User: Which surface of the target does this nanobody cover?

Advisor: It covers a patch of PurS, a subunit of phosphoribosylformylglycinamidine synthase from Bacteroidota, formed by the end of a helix, the loop and strand that follow, and a neighboring loop. All structures and binding effects here are computed predictions, not experimental findings.

User: Here are the sequences, each numbered sequentially, with no antibody numbering scheme.

Target: MKFIAHIDVMPLKELLDPQGKAVQAALKQLGLNQTEDVRIGKHIELTLESADASEARQIAEQACEQLLANPVMEYAHIQIVPAPDSQAS

Starting nanobody: QVQLVESGGGLVQAGDSLRLSCAASGLTSSLYGMGWFRQAPGREREFVASIRVYTGKTYGTDSVKGRFAISRDNAKNTMYLQMNSLKPEDTAVYYCAAVEGYLSPDYDFYWGQGTQVTVSS

The two are predicted to dock like this:
Amino acid sequence: MKFIAHIDVMPLKELLDPQGKAVQAALKQLGLNQTEDVRIGKHIELTLESADASEARQIAEQACEQLLANPVMEYAHIQIVPAPDSQAS
Amino acid sequence: QVQLVESGGGLVQAGDSLRLSCAASGLTSSLYGMGWFRQAPGREREFVASIRVYTGKTYGTDSVKGRFAISRDNAKNTMYLQMNSLKPEDTAVYYCAAVEGYLSPDYDFYWGQGTQVTVSS
């Protein structure tokens, strides 16, 4: 059965995010002065074959723990959904 | 409680080597990664290198690749940064960092106190 893991990899809250700071400055130059903070990360979609959503989550967690999130720089948030074509049968 | 204590900083000449140590106490089995950051006066603190605890895989910023090597003694919860071919631009306060967990919202981040590295030309 196929699943999609939606994985957000974000800079740790304790760290300065230089890309976010540059984007915040640019937004203020455009006149959007209500903006106070910008944090920029990656959205990763990982297609998985597993027996159920619980197993899909465990695979996605291992991927983040072992590769997708850079240690001491990033944290991850994971959401599992059925893949669109997993329902065709 | 978690404590990170850096040592090994000092004044050296360009081309010299230094080895920084970070002794950690109070960390748990949820330790995910450890790393080094540095901050020069008037600049933002920047990432230098890190190590993923369970795999031992290392990461380093481009400006130190080939010159700095991070390692960890698993038995002692001590992390090292071997710094070779030092340049004046490596002058900074070097901070040890550790992260327990890696999933929002349940990670914890810790800084050390910093150790000064000064490289004269």
């Amino acid at each position: 059965m196929k699943f999609i893991a939606h994985i957000d990899v974000m800079p740790l809250k304790e760290l300065l995010d230089p890309q976010g700071k540059a984007v915040q400055a640019a937004l203020k130059q455009l006149g959007l002065n209500q903006t106070e903070d910008v944090r920029i990360g990656k959205h990763i979609e990982l297609t998985l074959e597993s027996a159920d959503a619980s197993e899909a989550r465990q695979i996605a967690e291992q991927a983040c723990e072992q590769l997708l999130a850079n240690p001491v720089m990033e944290y991850a948030h994971i959401q599992i959904v059925p893949a669109p074509d997993s329902q065709a049968s | 409680q978690v404590q990170l204590v850096e040592s090994g900083g000092g004044l050296v000449q360009a081309g010299d080597s230094l080895r920084l140590s970070c002794a950690a106490s109070g960390l748990t089995s949820s330790l995910y990664g450890m790393g080094w950051f540095r901050q020069a006066p008037g600049r933002e603190r920047e990432f230098v290198a890190s190590i993923r605890v369970y795999t031992g895989k290392t990461y380093g910023t481009d400006s130190v690749k080939g010159r700095f090597a991070i390692s960890r003694d698993n038995a002692k919860n001590t992390m090292y940064l071997q710094m070779n071919s030092l340049k004046p631009e490596d002058t900074a306060v070097y901070y040890c960092a550790a992260v327990e967990g890696y999933l929002s919202p349940d990670y914890d981040f810790y800084w050390g106190q910093g150790t000064q590295v000064t490289v004269s030309s």

What happens in round one, with the binder's tyrosine 54 to phenylalanine and tyrosine 59 to serine?

Advisor: The pair ranks higher and becomes the template. Both are in CDR2. Phe54 rests against target Glu65 as the tyrosine does, suggesting the hydroxyl is dispensable. Ser59 gives up the ring's packing on target Asn70 and Pro71 and only grazes Asn70. Binder Ser50 trades a hydrogen bond to target Pro71's backbone for packing on Val72. Neither mutation can be credited alone.

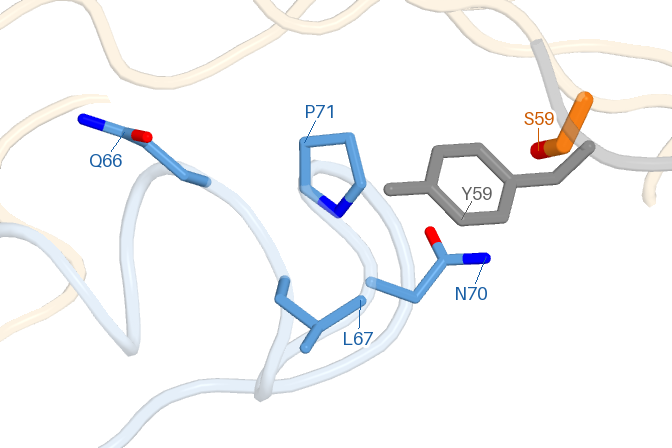
Tyrosine 59 to serine near target Asn70 and Pro71, with the old side chain gray, the new one orange and target residues blue. In every panel, a dashed line is a polar contact in that particular model; only those that persist from model to model count as bonds in the text.

User: What about glycine 35 to leucine?

Advisor: That is a predicted loss. Like the glycine, this CDR1 leucine only brushes target Val72, while binder Tyr32 loses its hold on target Cys64, Glu65 and Ala69. The added bulk may disturb how the binder sits.

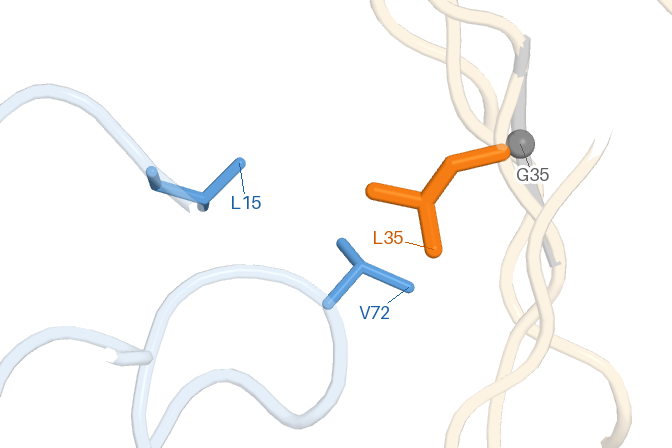
Glycine 35 to leucine near target Leu15 and Val72, with the old binder overlaid on the new pose.

User: And arginine 52 to aspartate with valine 99 to leucine?

Advisor: The design ranks lower and docks differently. In the template, CDR2's Arg52 hydrogen-bonds to the backbone of target Glu65, Leu67 and Ala69, and CDR3's Val99 lies against target Val72. Asp52 instead forms a salt bridge with target Lys21, and Leu99 meets target Leu16 and Pro18. Aspartate cannot donate hydrogen bonds to the carbonyls at a helix end, which may contribute to the move.

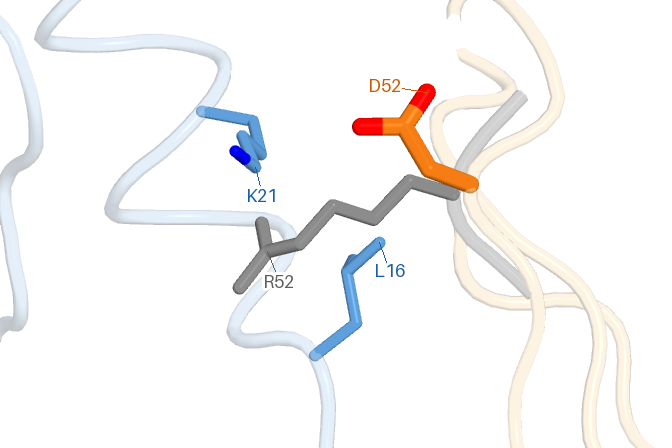
Arginine 52 to aspartate near target Leu16 and Lys21, with the old binder overlaid on the new pose.

User: How does glycine 35 to leucine fare alongside serine 50 to proline?

Advisor: It ranks far lower, and no reliable binding arrangement emerges. Both template residues lie by target Val72. Since the leucine alone costs less, the proline probably adds harm, perhaps by distorting its strand.

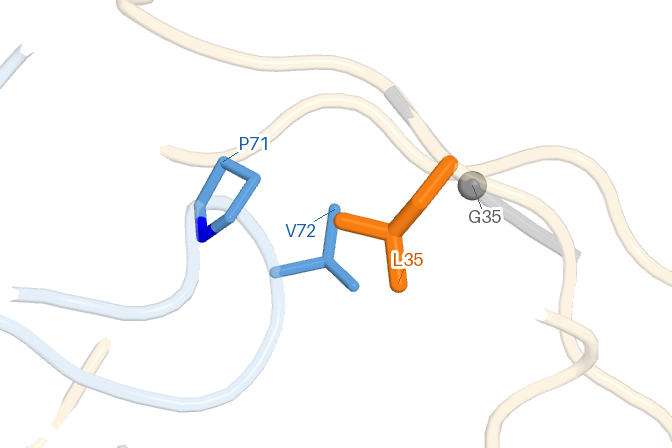
Glycine 35 to leucine near target Pro71 and Val72, with the variant overlaid on the earlier pose.

User: What does serine 50 to phenylalanine do?

Advisor: It brings a large predicted loss, leaving the binder's placement uncertain. Ser50 fits against target Val72, apparently where an aromatic ring has no room.

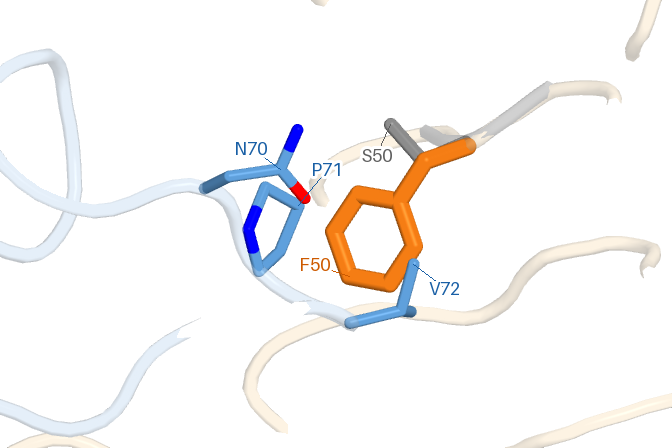
Serine 50 to phenylalanine near target Asn70, Pro71 and Val72, with the variant overlaid on the earlier pose.

User: And tyrosine 107 to arginine?

Advisor: This ranks lower. In CDR3, Tyr107 packs against target Leu12 and Tyr75 and hydrogen-bonds to Glu14 and the Lys13 backbone. Arginine keeps Tyr75 and reaches the target's Glu74 backbone but abandons the rest. The site seems to prefer a ring with a polar tip.

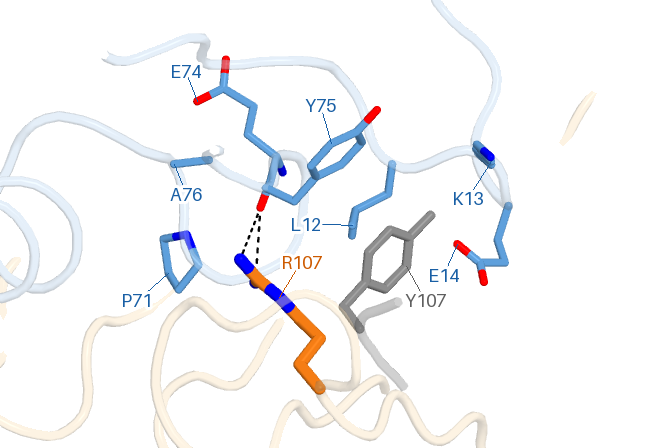
Tyrosine 107 to arginine among target Leu12, Lys13, Glu14, Glu74 and Tyr75.

User: What comes of glycine 33 to isoleucine?

Advisor: A large predicted loss, with no dependable docking. This CDR1 glycine skims target Pro71 and Val72, so a branched side chain may collide with them or strain the binder's backbone.

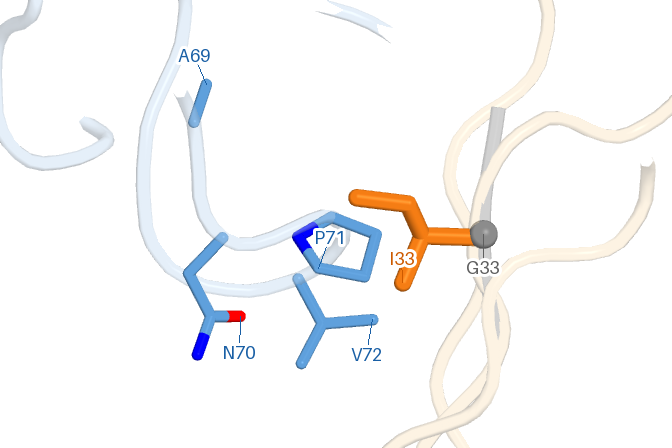
Glycine 33 to isoleucine near target Pro71 and Val72, with the variant overlaid on the earlier pose.

User: And methionine 34 to glutamine?

Advisor: The ranking is essentially unchanged, so the template stays. Either residue makes only glancing contact with target Val72, consistent with this CDR1 side chain usually facing into the nanobody.

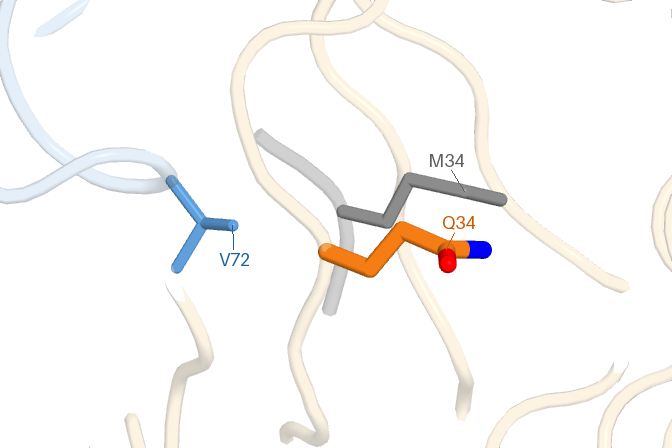
Methionine 34 to glutamine near target Val72.

User: How about leucine 31 to isoleucine?

Advisor: It is a predicted gain and joins the template. Leu31 in CDR1 has no stable target contact, and Ile31 only grazes target Glu65, so the effect looks indirect. Binder Arg52 gains packing on Glu65, and binder Val99 on target Leu12 and Pro71. Binder Tyr32 loses the same contacts as in round two, so their loss alone cannot explain that result.

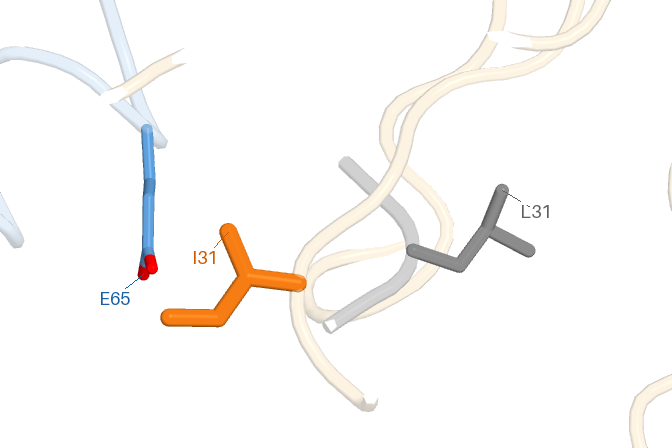
Leucine 31 to isoleucine near target Glu65.

User: What about threonine 55 to serine with phenylalanine 109 to methionine?

Advisor: Together they rank higher, and both are carried forward. Where CDR2's Thr55 only brushes target Glu65 and Gln66, Ser55 hydrogen-bonds to Glu65 through backbone and side chain. In CDR3, Met109 covers target Leu12, Glu14 and Leu15 as the phenylalanine does. The new bonds are a plausible cause, but neither mutation is tested alone.

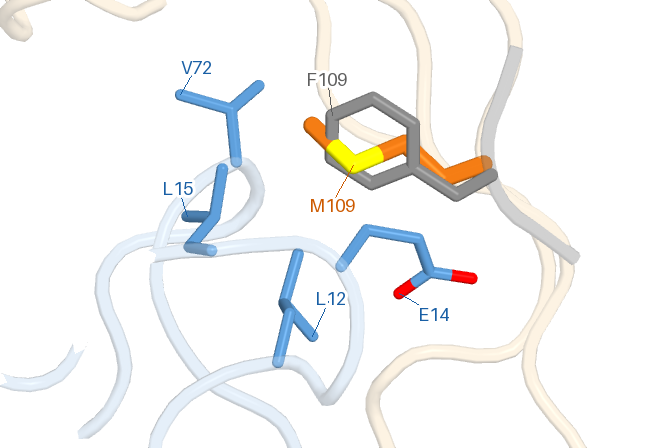
Phenylalanine 109 to methionine beside target Leu12, Glu14 and Leu15.

User: And isoleucine 31 to phenylalanine?

Advisor: It ranks about level, and Ile31 stays. The ring turns a light touch on target Glu65 into packing, and binder Phe54 adds a backbone hydrogen bond there. More contact does not guarantee a predicted gain.

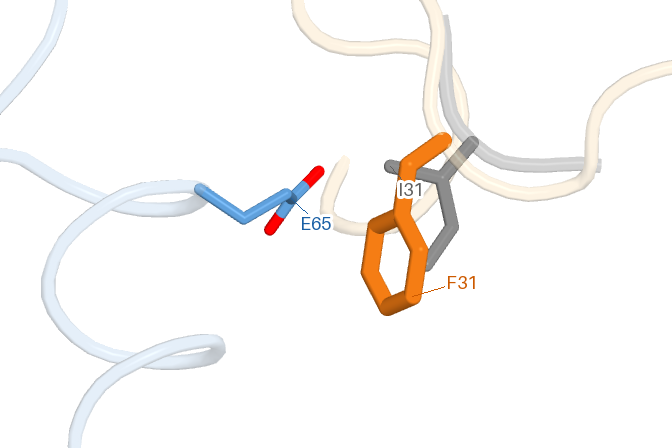
Isoleucine 31 to phenylalanine near target Glu65.

User: What happens with isoleucine 51 to methionine and proline 105 to arginine?

Advisor: The pair ranks far lower. CDR2's Met51 loses a faint contact with target Pro71. CDR3's Arg105 keeps the proline's packing on target Tyr75 and His77 and adds a hydrogen bond to His77, but binder Ser55 loses its backbone bond to target Glu65. Removing proline may loosen the loop, though either mutation could be responsible.

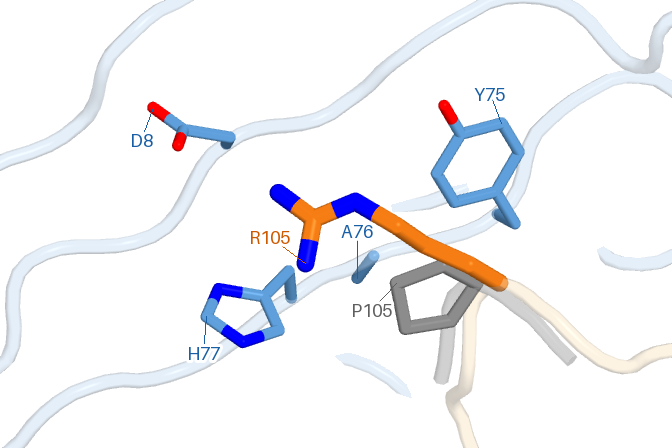
Proline 105 to arginine beside target Tyr75 and His77.

User: And arginine 52 to asparagine with tyrosine 107 to leucine?

Advisor: The predicted loss is large, and no trustworthy complex forms. Asparagine is probably too short for arginine's bonds to the backbone of target Glu65 and Ala69, and leucine lacks tyrosine's hydroxyl for target Lys13 and Glu14. Their shares cannot be separated.

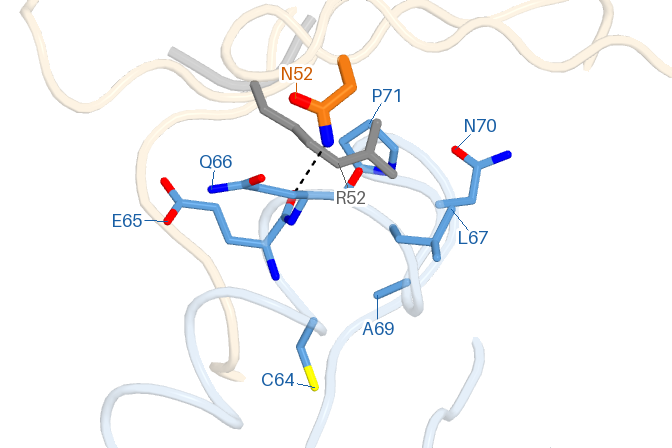
Arginine 52 to asparagine near target Glu65, Gln66, Ala69 and Pro71.

User: How do tyrosine 102 to phenylalanine and tyrosine 107 to isoleucine compare with the template?

Advisor: They rank far lower. CDR3's Phe102 keeps its backbone bond with target Ala76, but its ring moves from target Ala69 and Pro71 to Glu61, Cys64 and Glu65. Ile107 still meets target Leu12 and Tyr75 but drops the bonds to Lys13 and Glu14. That echoes round six, although Phe102 may also contribute.

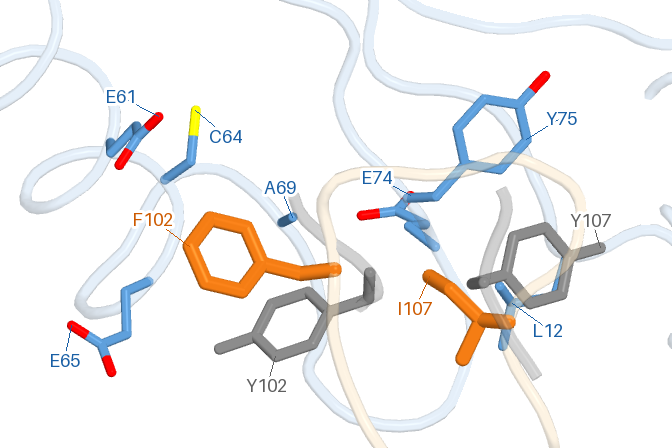
Tyrosine 102 to phenylalanine and tyrosine 107 to isoleucine near target Leu12, Glu61, Glu65 and Tyr75.

User: What about glycine 35 to isoleucine with tyrosine 102 to valine?

Advisor: This is a large predicted loss. Ile35 now presses on target Val72, while the binder's framework Phe37 loses target Val72 and Met73. Val102 keeps target Pro71 and the Ala76 backbone bond, trading Ala69 for Tyr75. Bulk at position 35 may displace a useful neighbor, but the valine could share the blame.

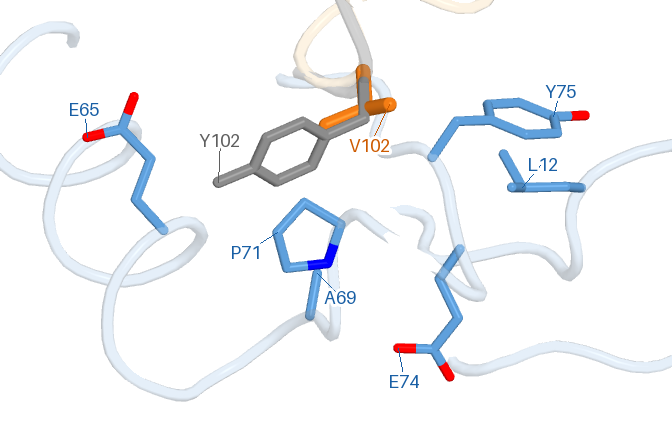
Tyrosine 102 to valine near target Ala69, Pro71 and Tyr75.

User: And serine 104 to lysine?

Advisor: It ranks far lower. This CDR3 position keeps its backbone bond with target Ala76, and lysine adds packing on target Tyr75 and His77. Yet binder Ser55 loses its bonds to target Glu65, and binder Ser50 its packing on target Pro71. The longer side chain may tilt CDR2 away.

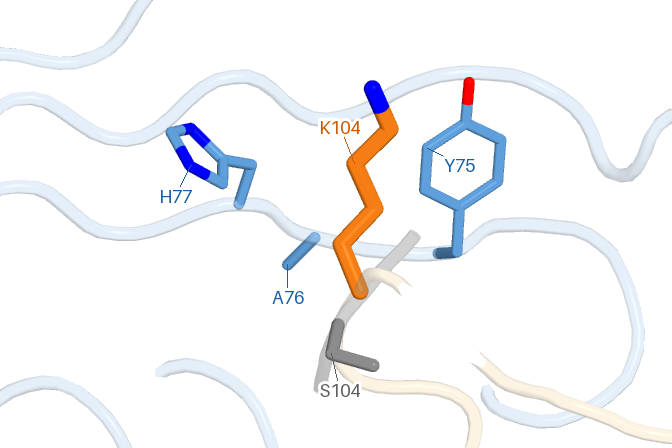
Serine 104 to lysine beside target Tyr75, Ala76 and His77.

User: Which design is best overall?

Advisor: The round ten template, which ranks far higher than the start and has a confidently predicted interface. It carries Ile31, Phe54, Ser55, Ser59 and Met109.

Its sequence: QVQLVESGGGLVQAGDSLRLSCAASGLTSSIYGMGWFRQAPGREREFVASIRVFSGKTSGTDSVKGRFAISRDNAKNTMYLQMNSLKPEDTAVYYCAAVEGYLSPDYDMYWGQGTQVTVSS

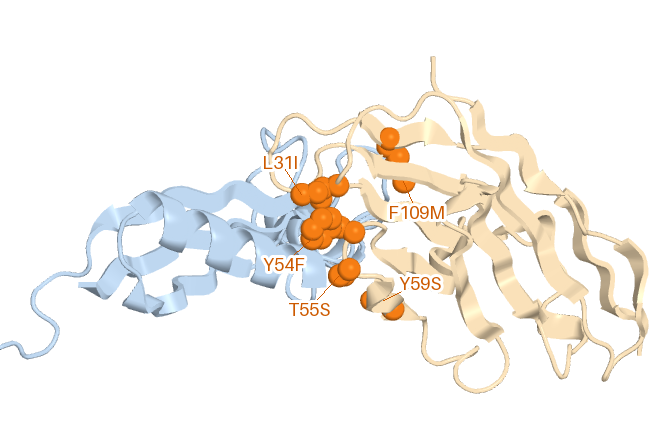
The whole final complex, with the target pale blue, the binder pale orange and side chains differing from the start as orange spheres.

User: So what does this target want from a binder?

Advisor: The predictions favor a close, largely hydrophobic fit around target Pro71, Val72 and Met73, supplied by binder Phe37, Phe47, Val99 and Tyr102, with small residues at binder positions 33, 35 and 50. At the target's helix end, they favor hydrogen-bond donors: the binder's long Arg52 for the backbone, and probably Ser55 for Glu65.

Along the target's strand, binder Tyr102 and Ser104 bond backbone to backbone with Ala76, and serine is preferred to lysine at 104. Binder Tyr107 bridges target Tyr75 and the Leu12 to Glu14 loop with its ring and hydroxyl, while binder Met109 and Trp111 cover target Leu15.

The predictions disfavor adding bulk beside target Val72, replacing binder Arg52 or Tyr107, and gaining a local contact at the expense of the surrounding fit.